# Antibody replacements against a bacterial carboxymuconolactone decarboxylase

Target sequence: MAEQDRWEKGLAKFKEVYCGDVVALPRGSSDFFDLMIENLFGEVWTREALDQRDRRMLMLGAIAAMGESMTFGIQIKAALKNQELTPDQAREILVHMSQYVGYPRVAPLVGVVEQKIAEVAQAAEKSRNETDS

Starting antibody Fv: VH: QVQLVQSGAEVKKPGASVKVSCKAFGYTSTNDAIHWVRQAPGQGLEWVGWISFVFDIINYAQKFQGRVTMTRDTSISTAYMELSRLRSDDTAVYYCARPDTSHNAMGIWGQGTMVTVSS VL: DIQMTQSPSSVSASVGDRVTIACRASESVSTFLNWYQQRPGKAPQLLIYAADNLESGVPSRFSGSGSGTDFTLTINSLQPEDFATYYCQQDYNAGVTFGGGTKLEIK

Predicted complex (target, then binder):
């Protein structure tokens, strides 16, 4: 039986975490990506002490503190698609984080969260319509 | 549904360069990558390289290293492949293809761009 | 680079036949092996990804199997539209490569 190596294990977790919204690079595309796949996704994200939802919540907090709107949007969309967060919970993250990192840092994320909620809702409706036809 | 539309056929002389474009329609701000694949007349498929938009990482097949440049313009959803120092054996149809987001396989293909290199 | 060898290079068959196409990698590609169909004058189309997963919209008469170095594409009960050229392709590493192709012709 073929053992799944660290890179293959990391790739599987990467796809699960991003819900297919980020294209994974092939092995050897860059040292940065290979290390991220193997170490971050293959070793850290697969540890059982925190489940995927808890790990994503920590990452969302860190990204909100950095003020990275695009990266925050990618993670929020994945959380909604994976049903890790409801729309109300996604909005609550902003309420909570603004108290720690400040309203000006968080304010740009309000529109991002609403946009991603809408995108997920539209995708779910389109999927139902294609199945029913 | 996503479509890839490529620029029109090109006729070039040996030693020249060609730049093929690939414009995406029908998808939003997803984090995509573009493969370039060529096919000489009567021959098989040959991977030229790819460009990742999210990571800004480019990989070229060894055969094309030093002659190919892949770029993108996200404002118009367009990828480009430029091949320099053209030879007659570069005559081929050049395809762009997009990986499916759930896997890396090339699920969406452009219509192809014929590049003819003749003296 | 990982070399992909397809066999046979061509095959003649009739509508209703079962056809098997082989693909061998020069080193293990795990399950990172894809199959494409190219009809004359058309761009390639994805049939199978990750060795044995059918792409959406592809008829169930197509199936893939294998892992490591040896892979097979099987077409059960050939239809007229299946006469095309078939390519395997590995995406195991950054040196993506295709097999040489298998031309399936009507007998």
């Amino acid at each position: 039986m073929a053992e799944q190596d660290r890179w293959e294990k990391g790739l599987a977790k990467f796809k699960e975490v991003y819900c297919g919204d980020v294209v994974a690079l092939p092995r050897g595309s860059s040292d940065f990506f290979d290390l991220m796949i193997e170490n971050l996704f293959g070793e850290v994200w697969t540890r059982e002490a925190l489940d995927q939802r808890d790990r994503r919540m920590l990452m969302l907090g860190a990204i909100a503190a950095m003020g990275e709107s695009m990266t925050f949007g990618i993670q929020i969309k994945a959380a909604l698609k994976n049903q890790e967060l409801t729309p109300d919970q996604a909005r609550e993250i902003l309420v909570h984080m603004s108290q720690y990192v400040g309203y000006p840092r968080v304010a740009p994320l309000v529109g991002v969260v609403e946009q991603k909620i809408a995108e997920v809702a539209q995708a779910a409706e389109k999927s139902r319509n294609e199945t029913d036809s | 549904q996503v479509q890839l539309v490529q620029s029109g056929a090109e006729v070039k002389k040996p030693g020249a360069s060609v730049k093929v474009s690939c414009k995406a329609f029908g998808y939003t701000s997803t984090n995509d990558a573009i493969h370039w694949v060529r096919q000489a007349p009567g021959q098989g498929l040959e991977w030229v390289g790819w460009i990742s938009f999210v990571f800004d990482i480019i990989n070229y097949a060894q055969k094309f290293q030093g002659r190919v440049t892949m770029t993108r313009d996200t404002s118009i959803s367009t990828a480009y492949m430029e091949l320099s120092r053209l030879r007659s054996d570069d005559t081929a149809v050049y395809y762009c293809a997009r990986p499916d987001t759930s896997h890396n396989a090339m699920g969406i293909w452009g219509q192809g761009t014929m590049v003819t290199v003749s003296s | 680079d990982i070399q992909m060898t397809q066999s046979p290079s061509s095959v003649s068959a009739s509508v209703g036949d079962r056809v098997t196409i082989a693909c061998r990698a020069s080193e293990s590609v795990s399950t990172f092996l894809n199959w494409y169909q190219q009809r004359p004058g058309k761009a390639p189309q994805l049939l199978i990804y990750a060795a044995d997963n059918l792409e959406s919209g592809v008829p169930s008469r197509f199936s893939g199997s294998g892992s490591g170095t040896d892979f097979t594409l099987t077409i059960n009960s050939l239809q007229p539209e299946d006469f095309a050229t078939y390519y395997c392709q590995q995406d195991y590493n950054a040196g993506v490569t295709f097999g040489g192709g298998t031309k399936l012709e009507i007998k």

The site centres on a target loop, Gly20 to Ser30, with a hydrophobic stretch from Val22 to Pro26. Nearby helices supply Trp7, Glu8, Leu11, Lys15, Phe33, Met36, Met70 and Ile74.

Antibody residues are marked heavy or light, and each chain is numbered sequentially. Every structure and outcome here is predicted, and none rests on a binding measurement.

## Light Phe32→Asn

Can a small amide stand in for this CDR-L1 ring?

Result: The mutant is a poorer predicted binder. Light Phe32 lies against target Trp7, Glu8 and Leu11, a largely nonpolar patch that asparagine probably covers badly, though the mutant cannot be placed reliably.

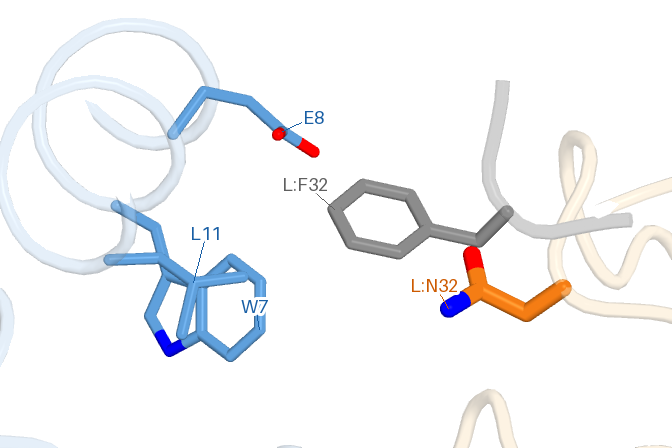
Light Phe32→Asn, with the old side chain gray, the new one orange, and target Trp7, Glu8 and Leu11 blue. These views use one predicted model apiece and draw its polar contacts as dashes; the description keeps to bonds found in a majority of the models.

## Heavy Phe55→Val

What does a smaller hydrophobic residue do here in CDR-H2?

Result: The modelled interaction gets weaker. Heavy Phe55 reaches target Val22, Leu25, Phe33 and Met36. The mutant's pose is uncertain, but valine is plausibly too short to span that cluster.

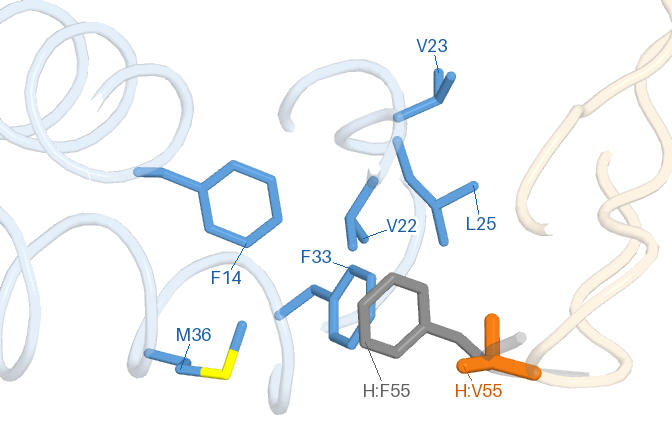
Heavy Phe55→Val with target Val22, Leu25, Phe33 and Met36.

## Heavy Asn31→Arg + heavy Asn59→Phe + heavy His103→Leu + light Asp91→Ala

How do replacements spread over four loops fare together?

Result: Predicted binding weakens, and no dependable pose emerges. Phenylalanine cannot reproduce the side-chain hydrogen bonding of heavy Asn59, which bonds to target Ser29. The other original residues only graze the target, but no single replacement can be blamed.

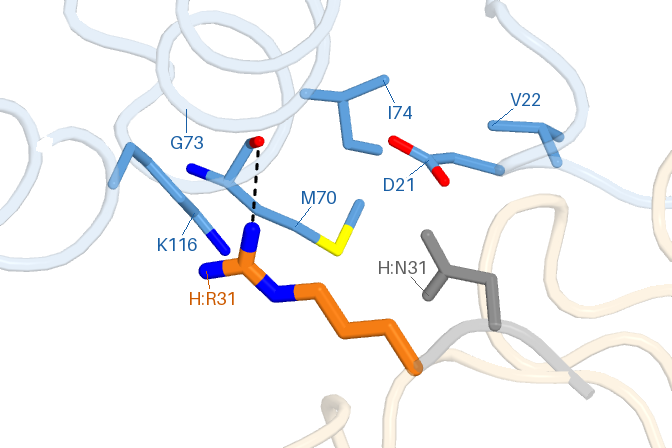
Heavy Asn31→Arg with target Asp21, Val22, Met70 and Ile74.

## Heavy Val54→Phe

What follows from putting a ring at this CDR-H2 position?

Result: This is a better predicted binder and becomes the current lead. Heavy Phe54 keeps valine's contact with target Val22 and adds Ile74, apparently bridging hydrophobic surfaces on loop and helix. Heavy Asn31 also gains contact with target Ile74, and heavy Thr101 with target Val22.

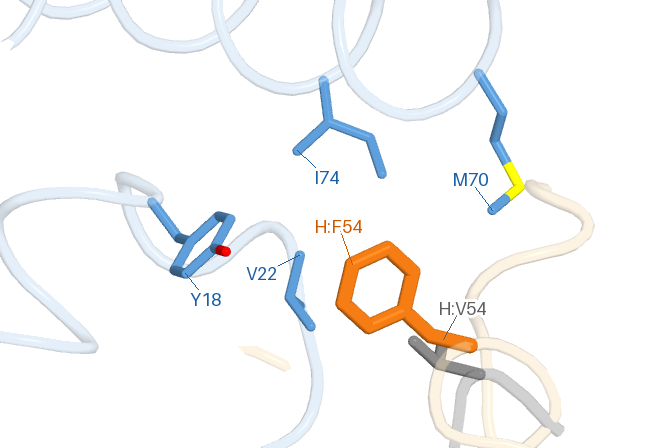
Heavy Val54→Phe with target Tyr18, Val22, Met70 and Ile74.

## Heavy Asp32→Asn

Does removing a charge from CDR-H1 matter?

Result: The mutant is a far poorer predicted binder. Heavy Asp32 has no persistent target contact and the mutant's placement is unreliable, so contacts do not explain the drop. The aspartate may support the antibody's own loop structure.

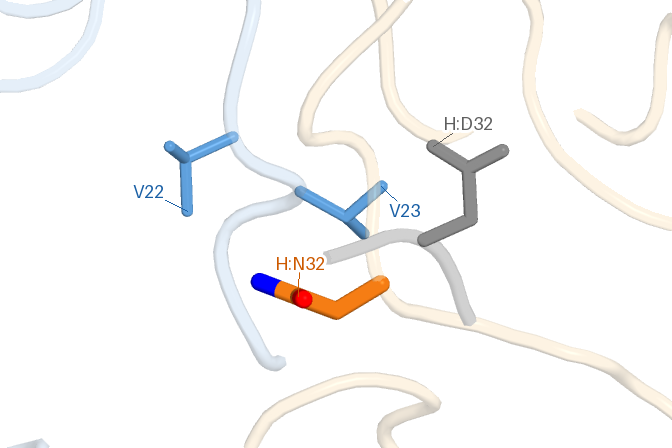
Heavy Asp32→Asn, laid onto the current lead's pose, with target Val22 and Val23.

## Heavy Asn104→Asp

How does a negative charge in CDR-H3 affect the design?

Result: The modelled interaction is essentially unchanged, and the current lead stays. Heavy Asp104 retains the hydrogen bond to the target's Ala24 backbone, rests against that residue and forms a salt bridge with Lys15. Meanwhile heavy Thr101 loses its hold on target Gly20, Val22 and Val23, which may cancel the gain.

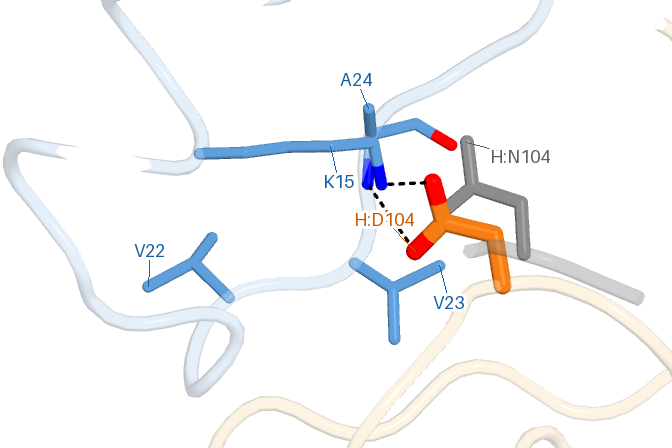
Heavy Asn104→Asp with target Lys15, Val22, Val23 and Ala24.

## Heavy Thr101→Pro

What happens when proline constrains CDR-H3?

Result: The modelled interaction gets stronger, and the replacement is kept. Threonine bonds to the target's Gly20 backbone and touches Val22 and Val23. Proline instead touches Asp21 and Val23, and its backbone takes over a hydrogen bond to target Lys15 from heavy Ser102. Heavy Asn104 also bonds to that lysine, suggesting a loop better arranged around it.

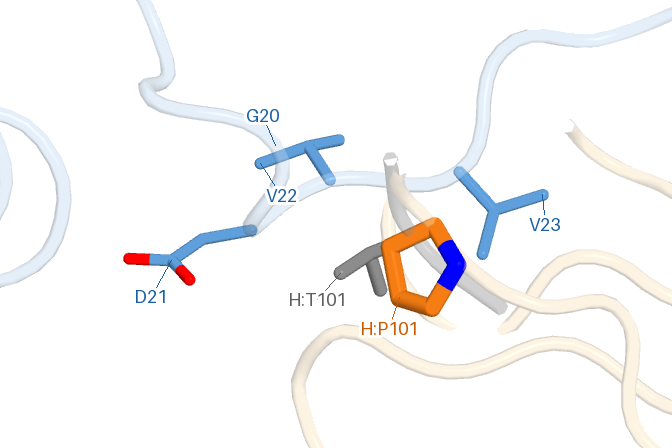
Heavy Thr101→Pro with target Gly20 to Val23.

## Heavy Asn104→Asp alongside heavy Pro101

How does the same aspartate fare with proline nearby?

Result: Now it gives a better predicted binder, which becomes the current lead. The hydrogen bond to target Lys15 becomes a salt bridge, and the Ala24 backbone bond persists with added packing. This time no neighbouring contacts are lost, perhaps because proline steadies the loop. A replacement's value can depend on its surroundings.

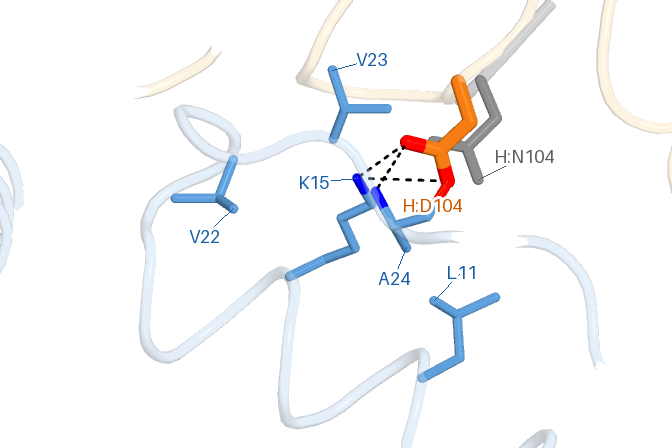
Heavy Asn104→Asp with target Leu11, Lys15 and Ala24.

## Heavy Ser52→Asn + light Asn93→Tyr + light Ala94→Asn + light Gly95→Pro

What comes of rewriting part of CDR-L3 along with one CDR-H2 residue?

Result: Predicted binding strengthens, and all four carry forward. Heavy Asn52 and light Tyr93 settle against target Leu25 and Arg27, respectively, which their predecessors only brush. Light Asn94 preserves the backbone bond with target Arg27 and adds contact with Ser29.

Light Pro95, like the glycine, makes no lasting contact, while light Tyr92 newly engages target Trp7 and Glu8. The loop may be better positioned, but the credit belongs to the group.

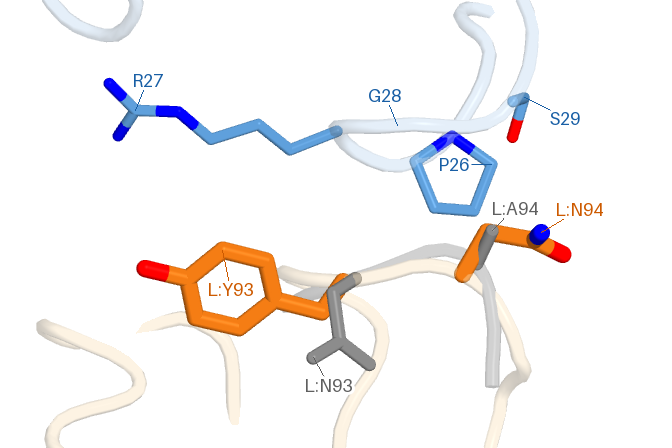
Light Asn93→Tyr + light Ala94→Asn with target Pro26 to Ser29.

## Heavy Phe54→Tyr

Does a hydroxyl on this CDR-H2 ring make a difference?

Result: Predicted binding stays level, so phenylalanine remains. Both rings meet target Val22 and Met70, and tyrosine adds Ile74 in this comparison. The shared ring probably does most of the work.

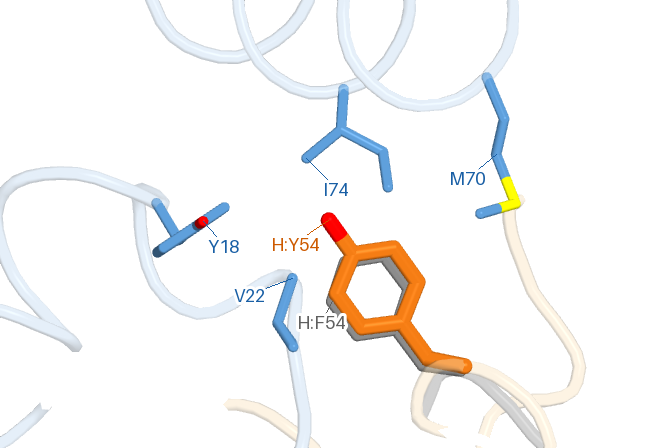
Heavy Phe54→Tyr with target Tyr18, Val22, Met70 and Ile74.

## Heavy Pro99→Val

How does valine compare with proline at the start of CDR-H3?

Result: The two are about equal as predicted binders, and proline stays. Each touches target Val23, which seems not to require proline's rigidity.

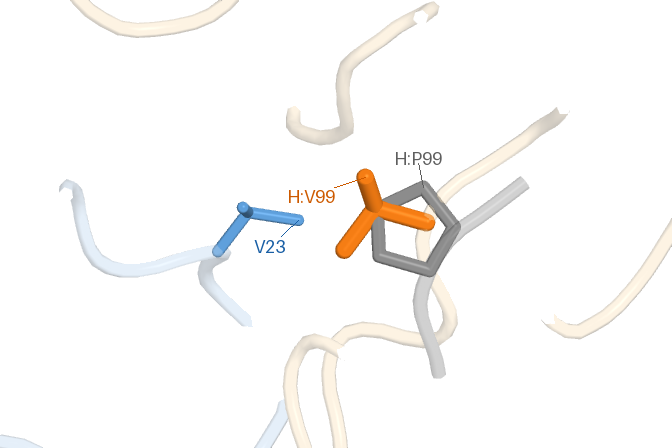
Heavy Pro99→Val with target Val23.

## Heavy Thr28→Asp + heavy Asn31→Leu + heavy Trp50→Ile

What is the effect of two CDR-H1 replacements plus a smaller CDR-H2 residue?

Result: A better predicted binder emerges and becomes the current lead. Heavy Trp50 touches target Val23, Leu25 and Pro26, whereas isoleucine keeps only Leu25. Neither CDR-H1 position holds a stable contact before or after. Heavy Phe55 also loses packing against target Leu25, as does light Tyr92 against target Arg27. These contacts leave the improvement unexplained.

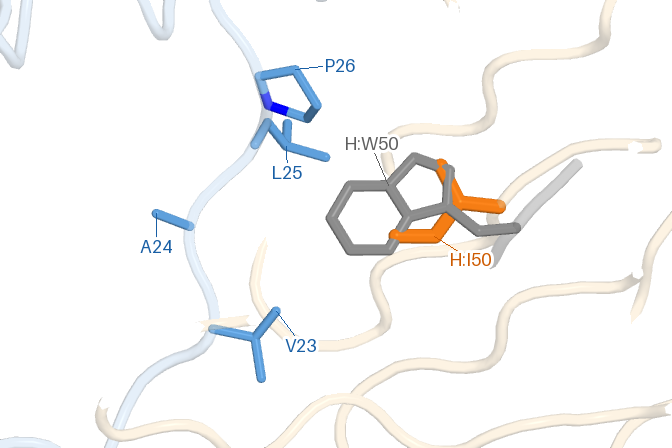
Heavy Trp50→Ile with target Val23 to Pro26.

## Heavy Pro99→Tyr + heavy Pro101→Asp + heavy Asp104→Phe

How does CDR-H3 respond to added aromatic rings and a relocated charge?

Result: The modelled interaction gets weaker, and the mutant is dropped. Contacts actually broaden: heavy Tyr99 adds target Pro26, heavy Asp101 bonds to the target's Ala24 backbone, and heavy Phe104 reaches target Trp7, Leu11 and Leu25. Losing the salt bridge to target Lys15, along with both prolines, may outweigh these additions.

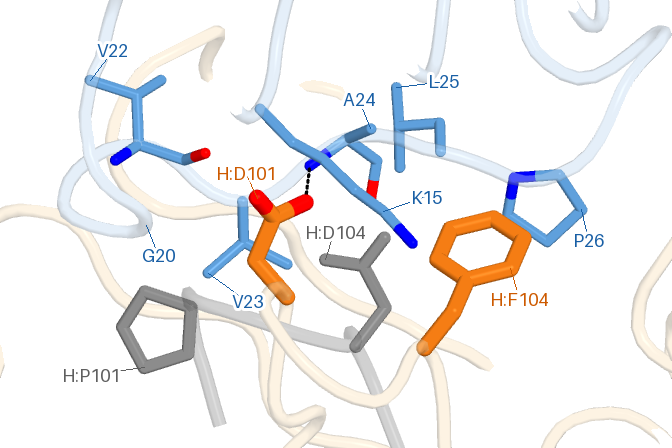
Heavy Pro101→Asp + heavy Asp104→Phe with target Lys15, Gly20 and Val22 to Pro26.

## Heavy Asn52→Asp

What if this CDR-H2 amide becomes an acid?

Result: Modelled strength hardly moves, and asparagine is retained. Contact with target Leu25 survives, but the hydrogen bond to the Val23 backbone goes, as does packing of heavy Ala33 against target Val23 and heavy Phe55 against target Val22. Those contacts appear dispensable here.

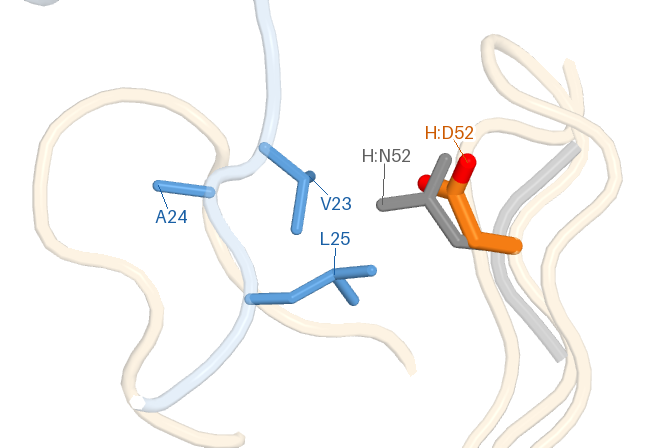
Heavy Asn52→Asp with target Val23, Ala24 and Leu25.

## Heavy Pro99→Met

What does a long, flexible side chain do at this CDR-H3 position?

Result: The mutant is a comparable predicted binder, leaving the current lead in place. Methionine touches target Val23 just as proline and valine do. Changes elsewhere may balance out: heavy Phe55 trades target Val22 for target Phe32, light Tyr92 regains packing against target Arg27, and heavy Asn52 loses its bond to target Val23.

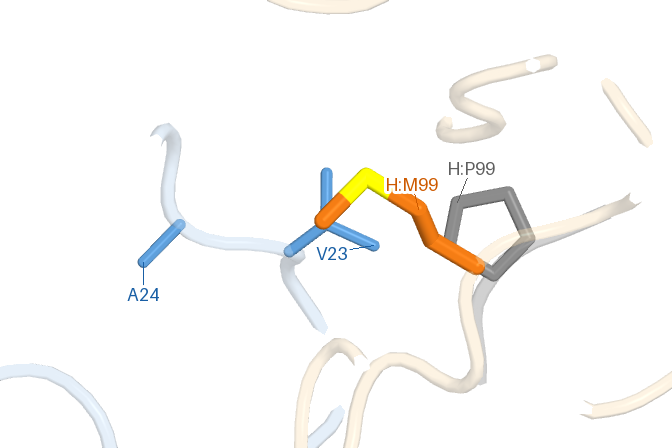
Heavy Pro99→Met with target Val23 and Ala24.

## What this target wants from a binder

The best design overall is the lead formed by heavy Thr28→Asp + heavy Asn31→Leu + heavy Trp50→Ile, including all earlier retained replacements. It is a far better predicted binder than the start, with a confidently modelled interface.

Final sequence: VH: QVQLVQSGAEVKKPGASVKVSCKAFGYDSTLDAIHWVRQAPGQGLEWVGIINFFFDIINYAQKFQGRVTMTRDTSISTAYMELSRLRSDDTAVYYCARPDPSHDAMGIWGQGTMVTVSS VL: DIQMTQSPSSVSASVGDRVTIACRASESVSTFLNWYQQRPGKAPQLLIYAADNLESGVPSRFSGSGSGTDFTLTINSLQPEDFATYYCQQDYYNPVTFGGGTKLEIK

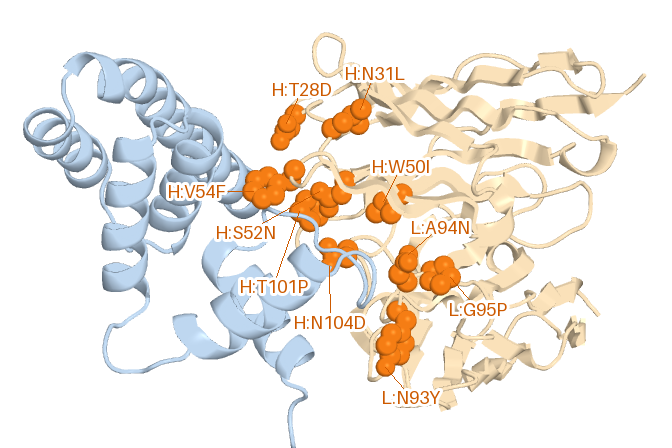
The final complex, with the target pale blue, the antibody pale orange and side chains that differ from the start as orange spheres.

The predictions favor aromatic rings on the hydrophobic patches: light 32 against target Trp7 and Leu11, heavy 54 against target Val22, Met70 and Ile74, and heavy 55 against target Phe33 and Met36. They favor heavy Asp104 opposite target Lys15 when heavy Pro101 accompanies it.

In the favored design, light Tyr92, the backbone of light 94 and heavy Asn59 supply hydrogen bonds across target Glu8, Arg27 and Ser29. Heavy 99 accepts several nonpolar side chains, and heavy 50 need not be aromatic.

The predictions argue against shrinking the rings at light 32 or heavy 55, neutralizing heavy Asp32, or trading the CDR-H3 prolines and salt bridge together for broader packing.